# Tuning a minibinder against a cupin domain protein

The target is a cupin domain-containing protein from the Terrabacteria group.

Target sequence: MDAWELAQLEAARAAAGRLYHEFLSVPDLSAGLYVLEAGATDPQTPHTEDELYVVVSGRARVTVVDQERPVEAGSLVFVAAGVPHRFHEVEERLVLIVVFGPAEYARRGR

Starting binder sequence: GPLLSPEERERLREQLHKALREAKGDMMDVIAQMPEAEIEAAQKVAGEALEEVDEALQEAIEESSSPAAVEQAIVQGPAGYRAALRRLAQ

This is the structural model for those sequences.
């Protein structure tokens, strides 16, 4: 059984000095903790895998192509592989769990 | 020699994706420190670089008969684009 606590993930991320800390990587998915400080610009680039964001805490807006909405603790946002998106107007420190689902490639060898 | 087995290809793809995710994280950390006016251009450069490396190494996995050669390319390929981004940040 592999299990994590948010406090441990945050400590590891902060100690490494990174925005994104990957804590799980298996053939069909990976997951990490992504943190954007209040007022920060989201520096991410489009990913080649499907993405599910779980907002743990914070307050911001997300834009996916031409759609925009507010996000807060409890918001979940799905973004398909390759689709441009960004978090912005980060009013409160945004803490996200991000899960990447490998595209069809990961299933072809099975 | 023969082409790689399905199991070897799967293992190498996992290694490639992990290396690309790590490189993307490094690029994000660099881009986050840039002046806001430069961020969009840097995001485009980083995204294109990662896509090019991914495509090239996926092709190498499909065509190669040497898992060691592909592993070496996976280690070296993404790291080169990280260095280029650091020069842009200066």
């Amino acid at each position: 059984m592999d299990a994590w606590e948010l406090a441990q993930l945050e400590a590891a991320r902060a100690a490494a000095g990174r925005l994104y800390h990957e804590f799980l990587s298996v053939p069909d998915l990976s997951a990490g903790l992504y943190v954007l400080e209040a007022g920060a610009t989201d520096p991410q680039t489009p990913h080649t895998e499907d993405e599910l964001y779980v907002v743990v805490s914070g307050r911001a807006r997300v834009t996916v192509v031409d759609q925009e909405r507010p996000v807060e603790a409890g918001s979940l946002v799905f973004v398909a592989a390759g689709v441009p998106h960004r978090f912005h107007e980060v009013e409160e420190r945004l803490v996200l769990i991000v899960v990447f689902g490998p595209a069809e490639y990961a299933r072809r060898g099975r | 020699g023969p082409l790689l087995s399905p199991e070897e290809r799967e293992r190498l793809r996992e290694q490639l994706h992990k290396a690309l995710r790590e490189a993307k994280g490094d690029m994000m950390d660099v881009i986050a420190q840039m002046p806001e006016a430069e961020i969009e251009a840097a995001q485009k450069v980083a995204g294109e670089a990662l896509e090019e490396v991914d495509e090239a190494l996926q092709e190498a996995i499909e065509e190669s008969s040497s898992p060691a050669a592909v592993e070496q390319a996976i280690v070296q390929g993404p790291a080169g684009y990280r260095a280029a981004l650091r020069r842009l940040a200066q």

All structures and outcomes here are computed predictions, and none has been tested at the bench.

## Helix 1 and the start of helix 2

Step 1 changes the binder's glutamate 10 to aspartate, and the result is expected to be an equally good binder. Glu10, on helix 1, only grazes target Tyr105, and the shorter aspartate makes no lasting contact. So marginal a contact seems to cost little when it goes. The starting design remains the parent sequence, the one on which the next change is made.

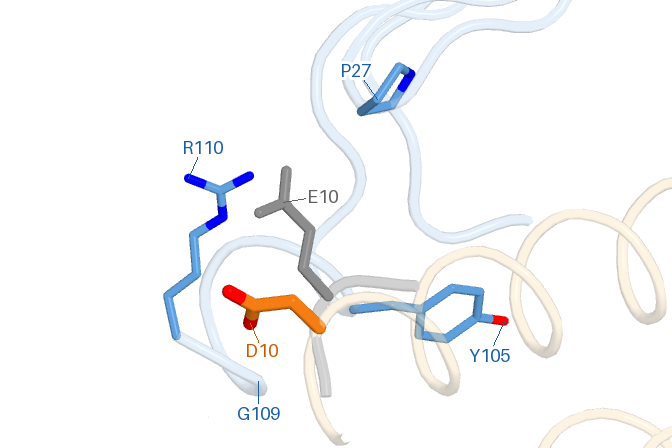
Glutamate 10 to aspartate, with the old side chain in gray, the new one in orange, and target Pro27, Tyr105, Gly109 and Arg110 in blue. Throughout, dashed lines are the polar contacts of just the one model drawn; some don't hold up in repeat predictions, and the text doesn't count them.

Step 2 changes glycine 25 to tyrosine and isoleucine 39 to phenylalanine, giving what is expected to be a stronger binder. On helix 1, Gly25 merely brushes target Arg18, whereas the tyrosine lies against target Tyr20 and Glu22. On helix 2, Ile39 rests on target Thr41, and phenylalanine covers Pro43 as well.

The binder also shifts: its Glu36 gains a hydrogen bond to target Thr41, and its Gln43 trades a bond to the backbone of target Asp42 for one to Pro43. The rings plausibly fill unused space, though their contributions cannot be separated. Both enter the parent sequence.

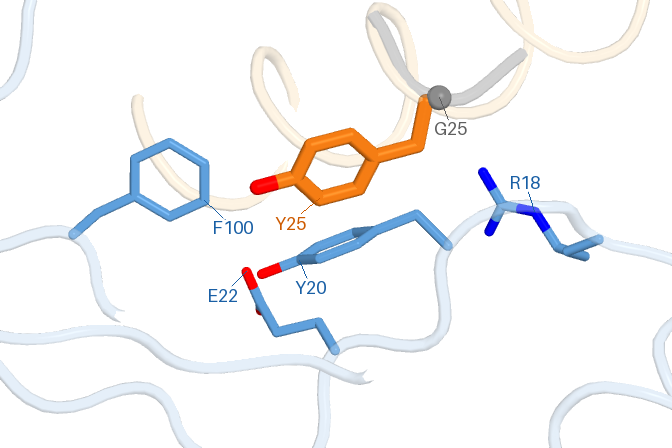
Glycine 25 to tyrosine, with target Arg18, Tyr20, Glu22 and Phe100.

Step 3 combines histidine 17 to leucine, aspartate 26 to lysine and aspartate 29 to glutamate. This is expected to be a far weaker binder. In the parent's helix 1, His17 skims target Arg108, both aspartates form salt bridges with target Arg18, and Asp29 also hydrogen bonds to the backbone of target Leu19. The variant cannot be placed reliably on the target, so its contacts are unknown. Repulsion between the lysine and Arg18 is a reasonable suspect, but any of the changes could contribute. All are dropped.

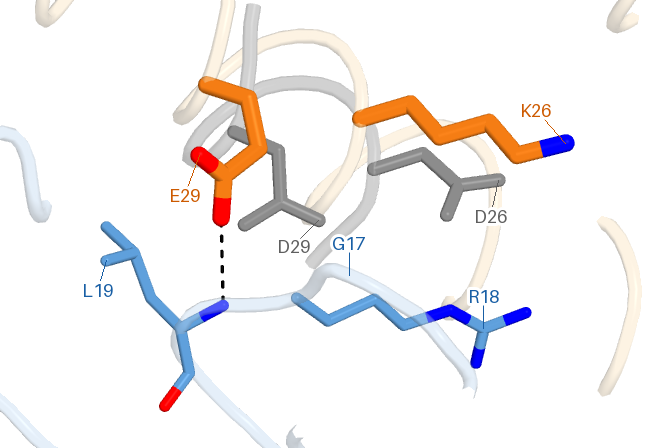
Aspartate 29 to glutamate and aspartate 26 to lysine, with target Gly17, Arg18 and Leu19.

## Helix 3, and the surface around target Arg18 and Glu22

In step 4, proline 78 to leucine is expected to make a stronger binder. The position is on helix 3, and neither residue holds a contact with the target, so the interface does not explain the gain. Proline cannot donate a helical backbone hydrogen bond, and replacing it may steady the binder's fold. Leu78 is carried forward.

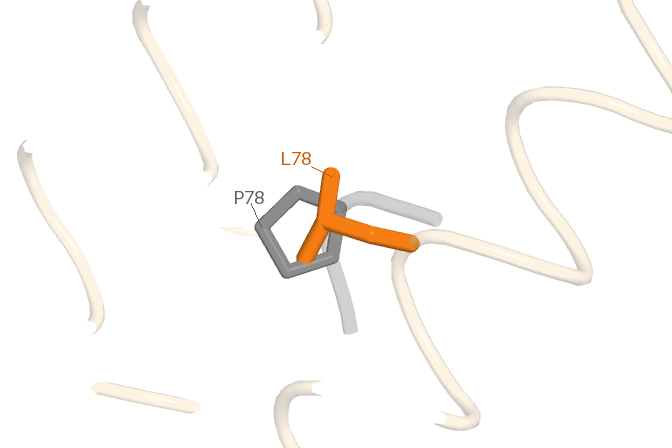
Proline 78 to leucine, with no target residue near enough to draw.

Step 5 changes aspartate 29 to methionine, and a much weaker binder is expected. Methionine lies against target Arg18 and Leu19, but loses both the salt bridge to the first and the hydrogen bond to the backbone of the second. Binder Tyr25 also exchanges a backbone hydrogen bond with Arg18 for simple packing. Because the change is made alone, it is good evidence that nonpolar contact cannot replace these polar bonds. Asp29 stays.

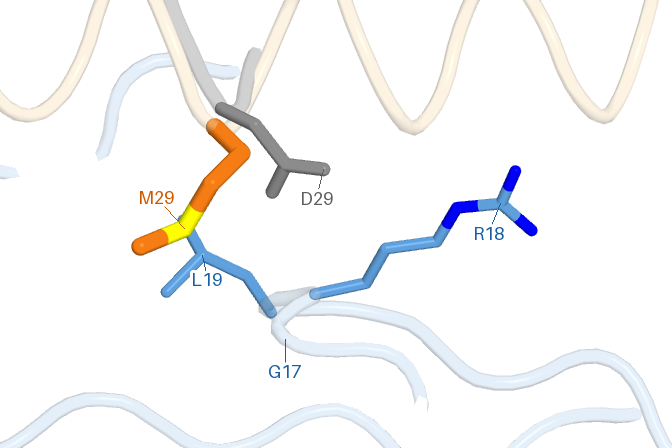
Aspartate 29 to methionine, with target Gly17, Arg18 and Leu19.

With arginine 21 to asparagine, step 6 is expected to yield a weaker binder. Arg21 reaches from helix 1 to form a salt bridge with target Glu22 and a hydrogen bond with target Ser25, both strand residues. Asparagine makes neither and settles against target Glu104, while binder Lys24 picks up target Tyr105. The site seems to need arginine's reach and charge, and the parent sequence keeps it.

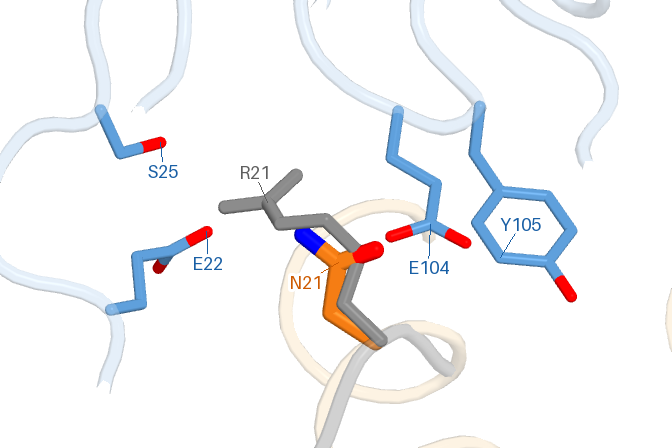
Arginine 21 to asparagine, with target Glu22, Ser25, Glu104 and Tyr105.

Step 7 changes histidine 17 to arginine, glutamate 22 to tyrosine and glutamine 58 to tryptophan. The design is expected to be a stronger binder. The binder's Glu22, on helix 1, pairs with target Arg18 but also sits near the like charge of the target's own Glu22. Tyrosine gives up the salt bridge and instead touches and hydrogen bonds to that target glutamate.

On helix 2, a faint contact from Gln58 to target Arg108 becomes tryptophan packing against target Arg110. Position 17 stays peripheral, grazing target Ala106 in place of Glu104 and Arg108, and binder Tyr25 loses its backbone bond to Arg18. Less repulsion and more buried surface could both help, but no change is isolated. All three join the parent sequence.

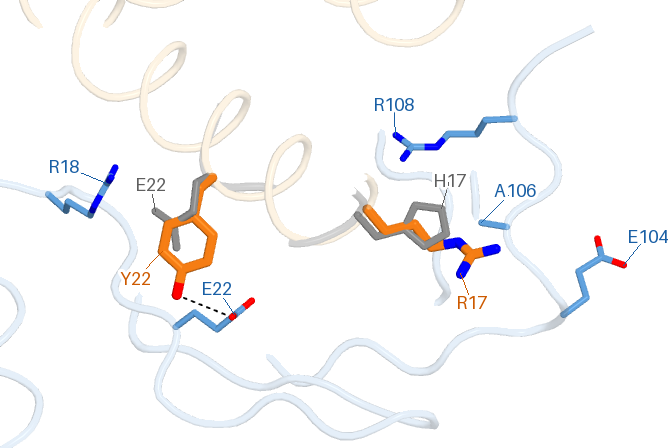
Histidine 17 to arginine and glutamate 22 to tyrosine, with target Arg18, Glu22, Glu104, Ala106 and Arg108.

Step 8 pairs aspartate 29 to glutamate with glutamate 55 to glutamine, and is expected to give a far weaker binder. Glu29 retains the hydrogen bond to the backbone of target Leu19 and still touches target Arg18, but the salt bridge disappears. On helix 2, position 55 loses only a glancing contact with target Arg110. Position 29 is therefore the likelier cause: an extra methylene may misplace the carboxylate even though the charge is the same. Neither change is kept.

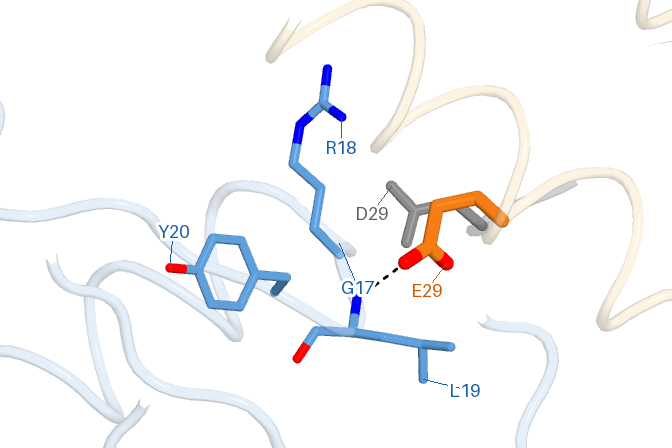
Aspartate 29 to glutamate, with target Gly17, Arg18, Leu19 and Tyr20.

Step 9 changes arginine 17 to lysine, lysine 24 to tyrosine and aspartate 29 to asparagine. The expectation is a much weaker binder. Lys17 only skims target Tyr105 and Ala106. Further along helix 1, position 24 swaps a hydrogen bond to the backbone of target Pro46 for bonds to Thr45 and contact with Tyr105. Asn29 bonds to the backbone of target Gly17 and Leu19, but has no charge to pair with Arg18.

Nearby, binder Arg21 loses its bond to target Ser25, and binder Tyr25 stops packing against target Glu22 while gaining Arg18 and Glu104. The blame cannot be divided, although the missing salt bridge echoes steps 5 and 8. The parent sequence is unchanged.

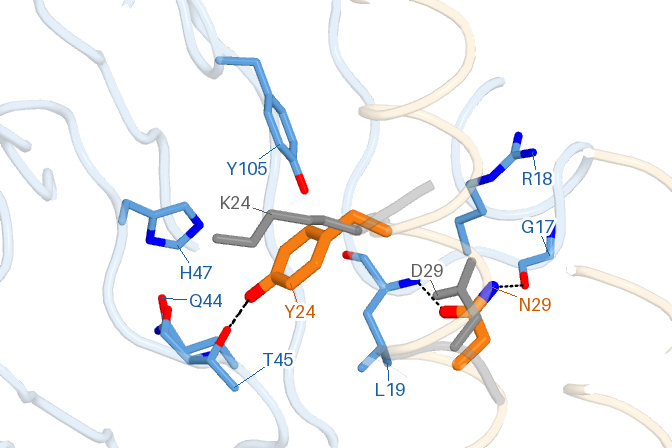
Lysine 24 to tyrosine and aspartate 29 to asparagine, with target residues including Arg18, Leu19, Thr45 and Tyr105.

In step 10, tyrosine 22 to glutamate and tyrosine 25 to arginine are expected to produce a weaker binder. Binder Glu22 regains its salt bridge with target Arg18, at the cost of the tyrosine's contacts with target Glu22. Arg25 lies against target Tyr20 and Glu22 as the ring did, pairs with that glutamate and makes a backbone hydrogen bond to Arg18.

Helix 2 gains contacts with target Arg108 and Gly109, but binder Met28 loses target Pro43. The contacts do not clearly explain the decline; exposed salt bridges may simply be worth less here than aromatic packing. Both tyrosines stay.

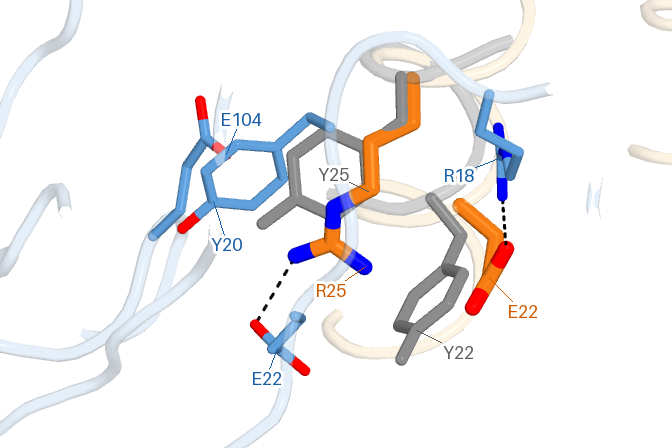
Tyrosine 25 to arginine and tyrosine 22 to glutamate, with target Arg18, Tyr20, Glu22 and Glu104.

Step 11 changes aspartate 26 to glutamine, and this is expected to be a weaker binder. The salt bridge with target Arg18 dwindles to a passing touch, which suggests that the negative charge matters. The penalty is smaller than for replacing Asp29 in step 5, perhaps because Asp29 also holds the target backbone. Asp26 is retained.

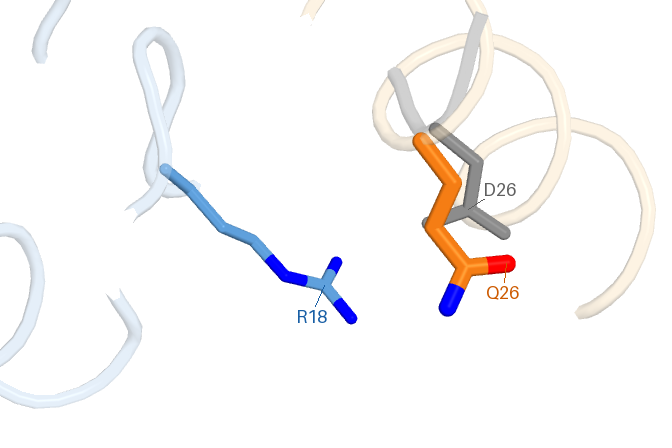
Aspartate 26 to glutamine, with target Arg18.

## Helices 2 and 3 and the loop between them

Step 12, alanine 84 to leucine, is expected to give a binder of about the same strength. Neither side chain at this helix 3 position engages the target. Binder Met28 loses its contact with target Pro43 without evident cost, so that loss alone probably does not explain step 10. The change is not adopted.

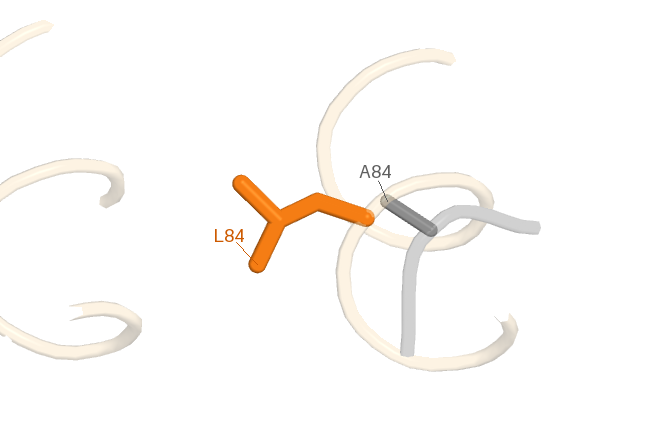
Alanine 84 to leucine, with no target residue close enough to show.

Step 13 changes alanine 41 to leucine, and the design is expected to be neither a stronger nor a weaker binder. Although this helix 2 position lies between the binder's interface residues Phe39 and Gln43, it makes no lasting target contact before or after. The added bulk presumably points elsewhere, and the parent sequence keeps Ala41.

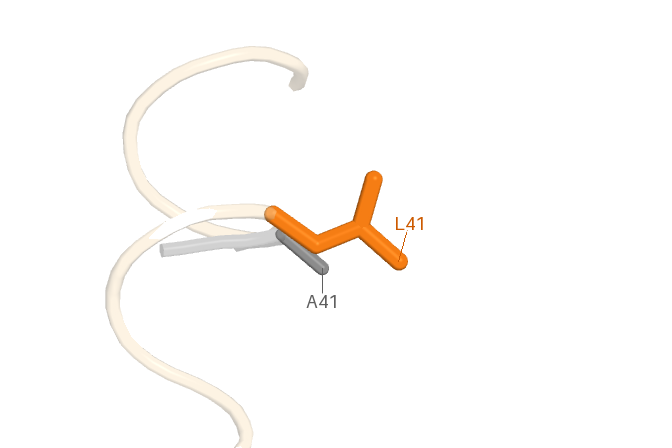
Alanine 41 to leucine, with no target residue in drawing range.

For step 14, glutamate 55 to aspartate, a comparable binder is expected. Shortening the side chain removes a fleeting contact with target Arg110. The same contact disappears in step 8, so its harmless loss here strengthens the case that position 29 drives that decline. Glu55 stays.

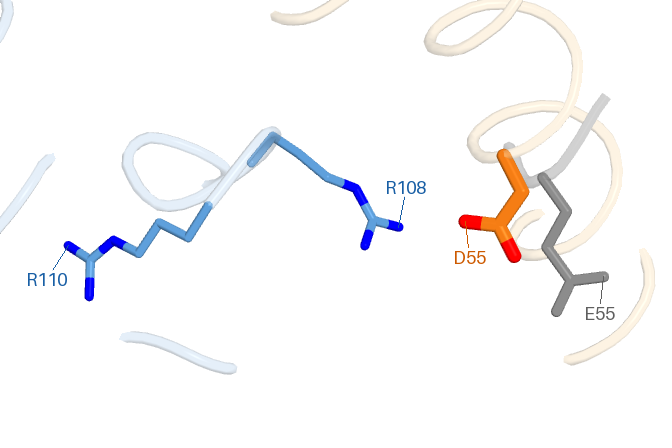
Glutamate 55 to aspartate, with target Arg108 and Arg110.

Step 15 changes serine 64 to alanine, and the result is expected to be a stronger binder. This loop position has no persistent target contact in either form, but binder Asp54 now rests against target Arg108. The change may adjust how helix 2 sits, although no direct contact accounts for the gain. Ala64 enters the parent sequence.

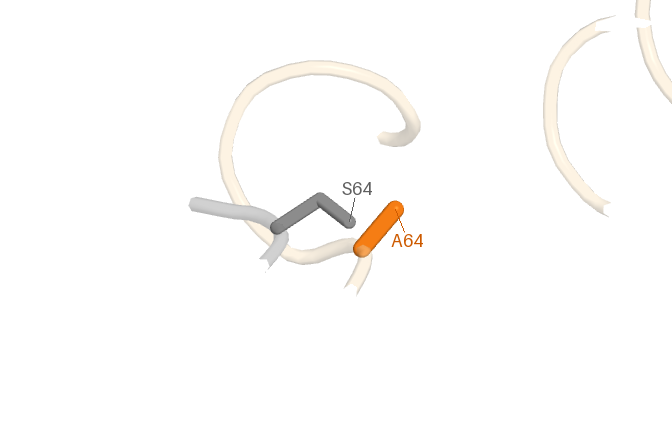
Serine 64 to alanine, with no target residue near enough to appear.

## The target's Thr41 loop and the faces opposite helix 1

Step 16 combines aspartate 26 to glycine with phenylalanine 39 to asparagine, and a far weaker binder is expected. In the parent, Asp26 pairs with target Arg18, and Phe39 covers target Thr41 and Pro43. No trustworthy arrangement emerges for the variant. Removing a charge pair and a nonpolar patch together probably loosens two separate parts of the interface, and glycine may also destabilize helix 1. Both changes are discarded.

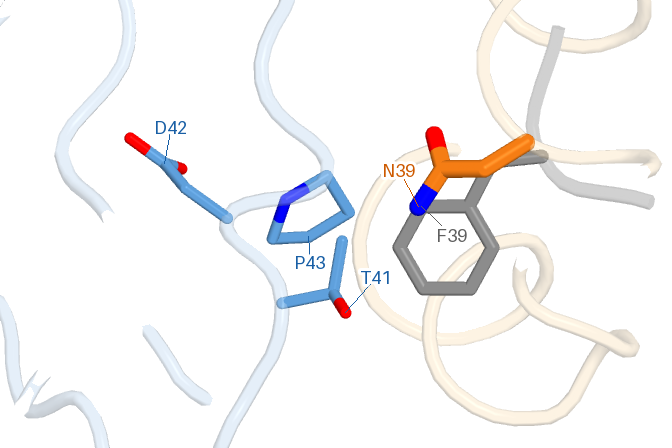
Phenylalanine 39 to asparagine, with target Thr41, Asp42 and Pro43.

In step 17, arginine 21 to tyrosine is expected to make a much weaker binder. The ring preserves contact with target Glu104 and Tyr105, but loses Ala103, the salt bridge to Glu22 and the hydrogen bond to Ser25. Neighbors rearrange too: binder Tyr25 moves its hydrogen bond from target Glu22 to Glu104, and binder Lys18 replaces Leu20 against target Tyr105. Taken with step 6, this suggests that neither a small polar group nor a large ring substitutes for arginine's charged tip. Arg21 stays.

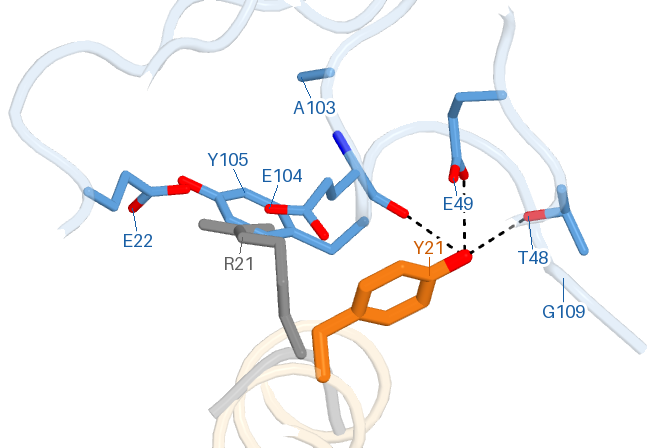
Arginine 21 to tyrosine, with target residues including Glu22, Ala103, Glu104 and Tyr105.

Step 18 changes glutamate 10 to isoleucine and glutamate 36 to serine. This is expected to be a weaker binder. In the current parent sequence, unlike in step 1, Glu10 forms a salt bridge with target Arg110, whereas isoleucine has no stable partner. Ser36 still touches target Thr41 but lacks glutamate's hydrogen bond to it. Binder Arg17 and Asp54 also lose their packing against target Ala106 and Arg108, respectively. Either change could be responsible, and neither is kept.

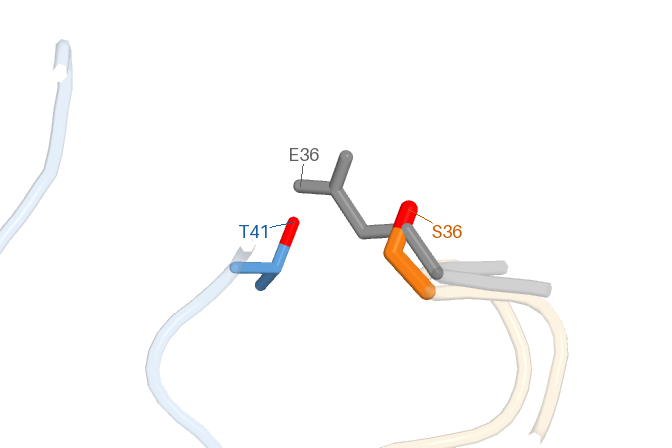
Glutamate 36 to serine, with target Thr41.

## The whole interface

The best design is the one from step 15, which is expected to be a far stronger binder than the start and has a confidently predicted interface. It carries Arg17, Tyr22, Tyr25, Phe39, Trp58, Ala64 and Leu78.

Final binder sequence: GPLLSPEERERLREQLRKALRYAKYDMMDVIAQMPEAEFEAAQKVAGEALEEVDEALWEAIEEASSPAAVEQAIVQGLAGYRAALRRLAQ

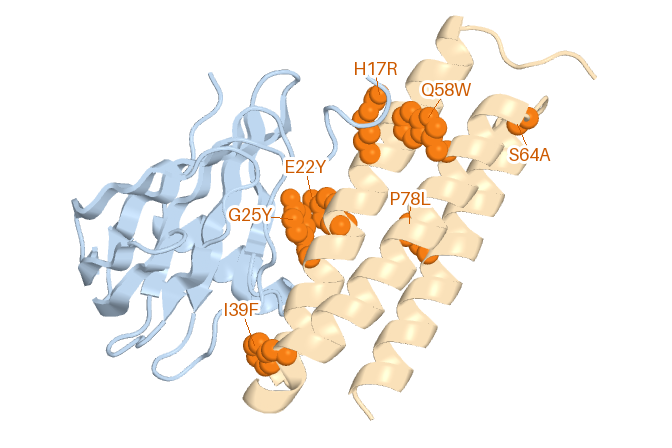
The whole final complex, with the target in pale blue, the binder in pale orange and the side chains that differ from the start as orange spheres.

The predictions favor a specific charge pattern on helix 1. Binder Asp26 and Asp29 pair with target Arg18, Asp29 also holds the backbone of target Leu19, and binder Arg21 reaches target Glu22 and Ser25. Each is supported by a change made alone.

Around those anchors, the predictions favor aromatic side chains, though these arrive in groups: binder Tyr25 against target Tyr20, Phe39 over target Thr41 and Pro43, and Trp58 against target Arg108 and Gly109. Binder Tyr22 belongs to a favorable group but is not among the final design's main contacts. Binder Met28, Ile31 and Ala32 give target Pro43 a nonpolar cover, while binder Glu36 bonds to target Thr41, and the binder's Glu10, Glu14 and Asp54 meet the target's Arg108 and Arg110. Away from the interface, Leu78 and Ala64 are favored, possibly for their effect on the fold.

The predictions argue against neutralizing Asp26, replacing Arg21 with an uncharged residue, or substituting Asp29. Even glutamate and asparagine at position 29 appear only in designs expected to be far weaker binders.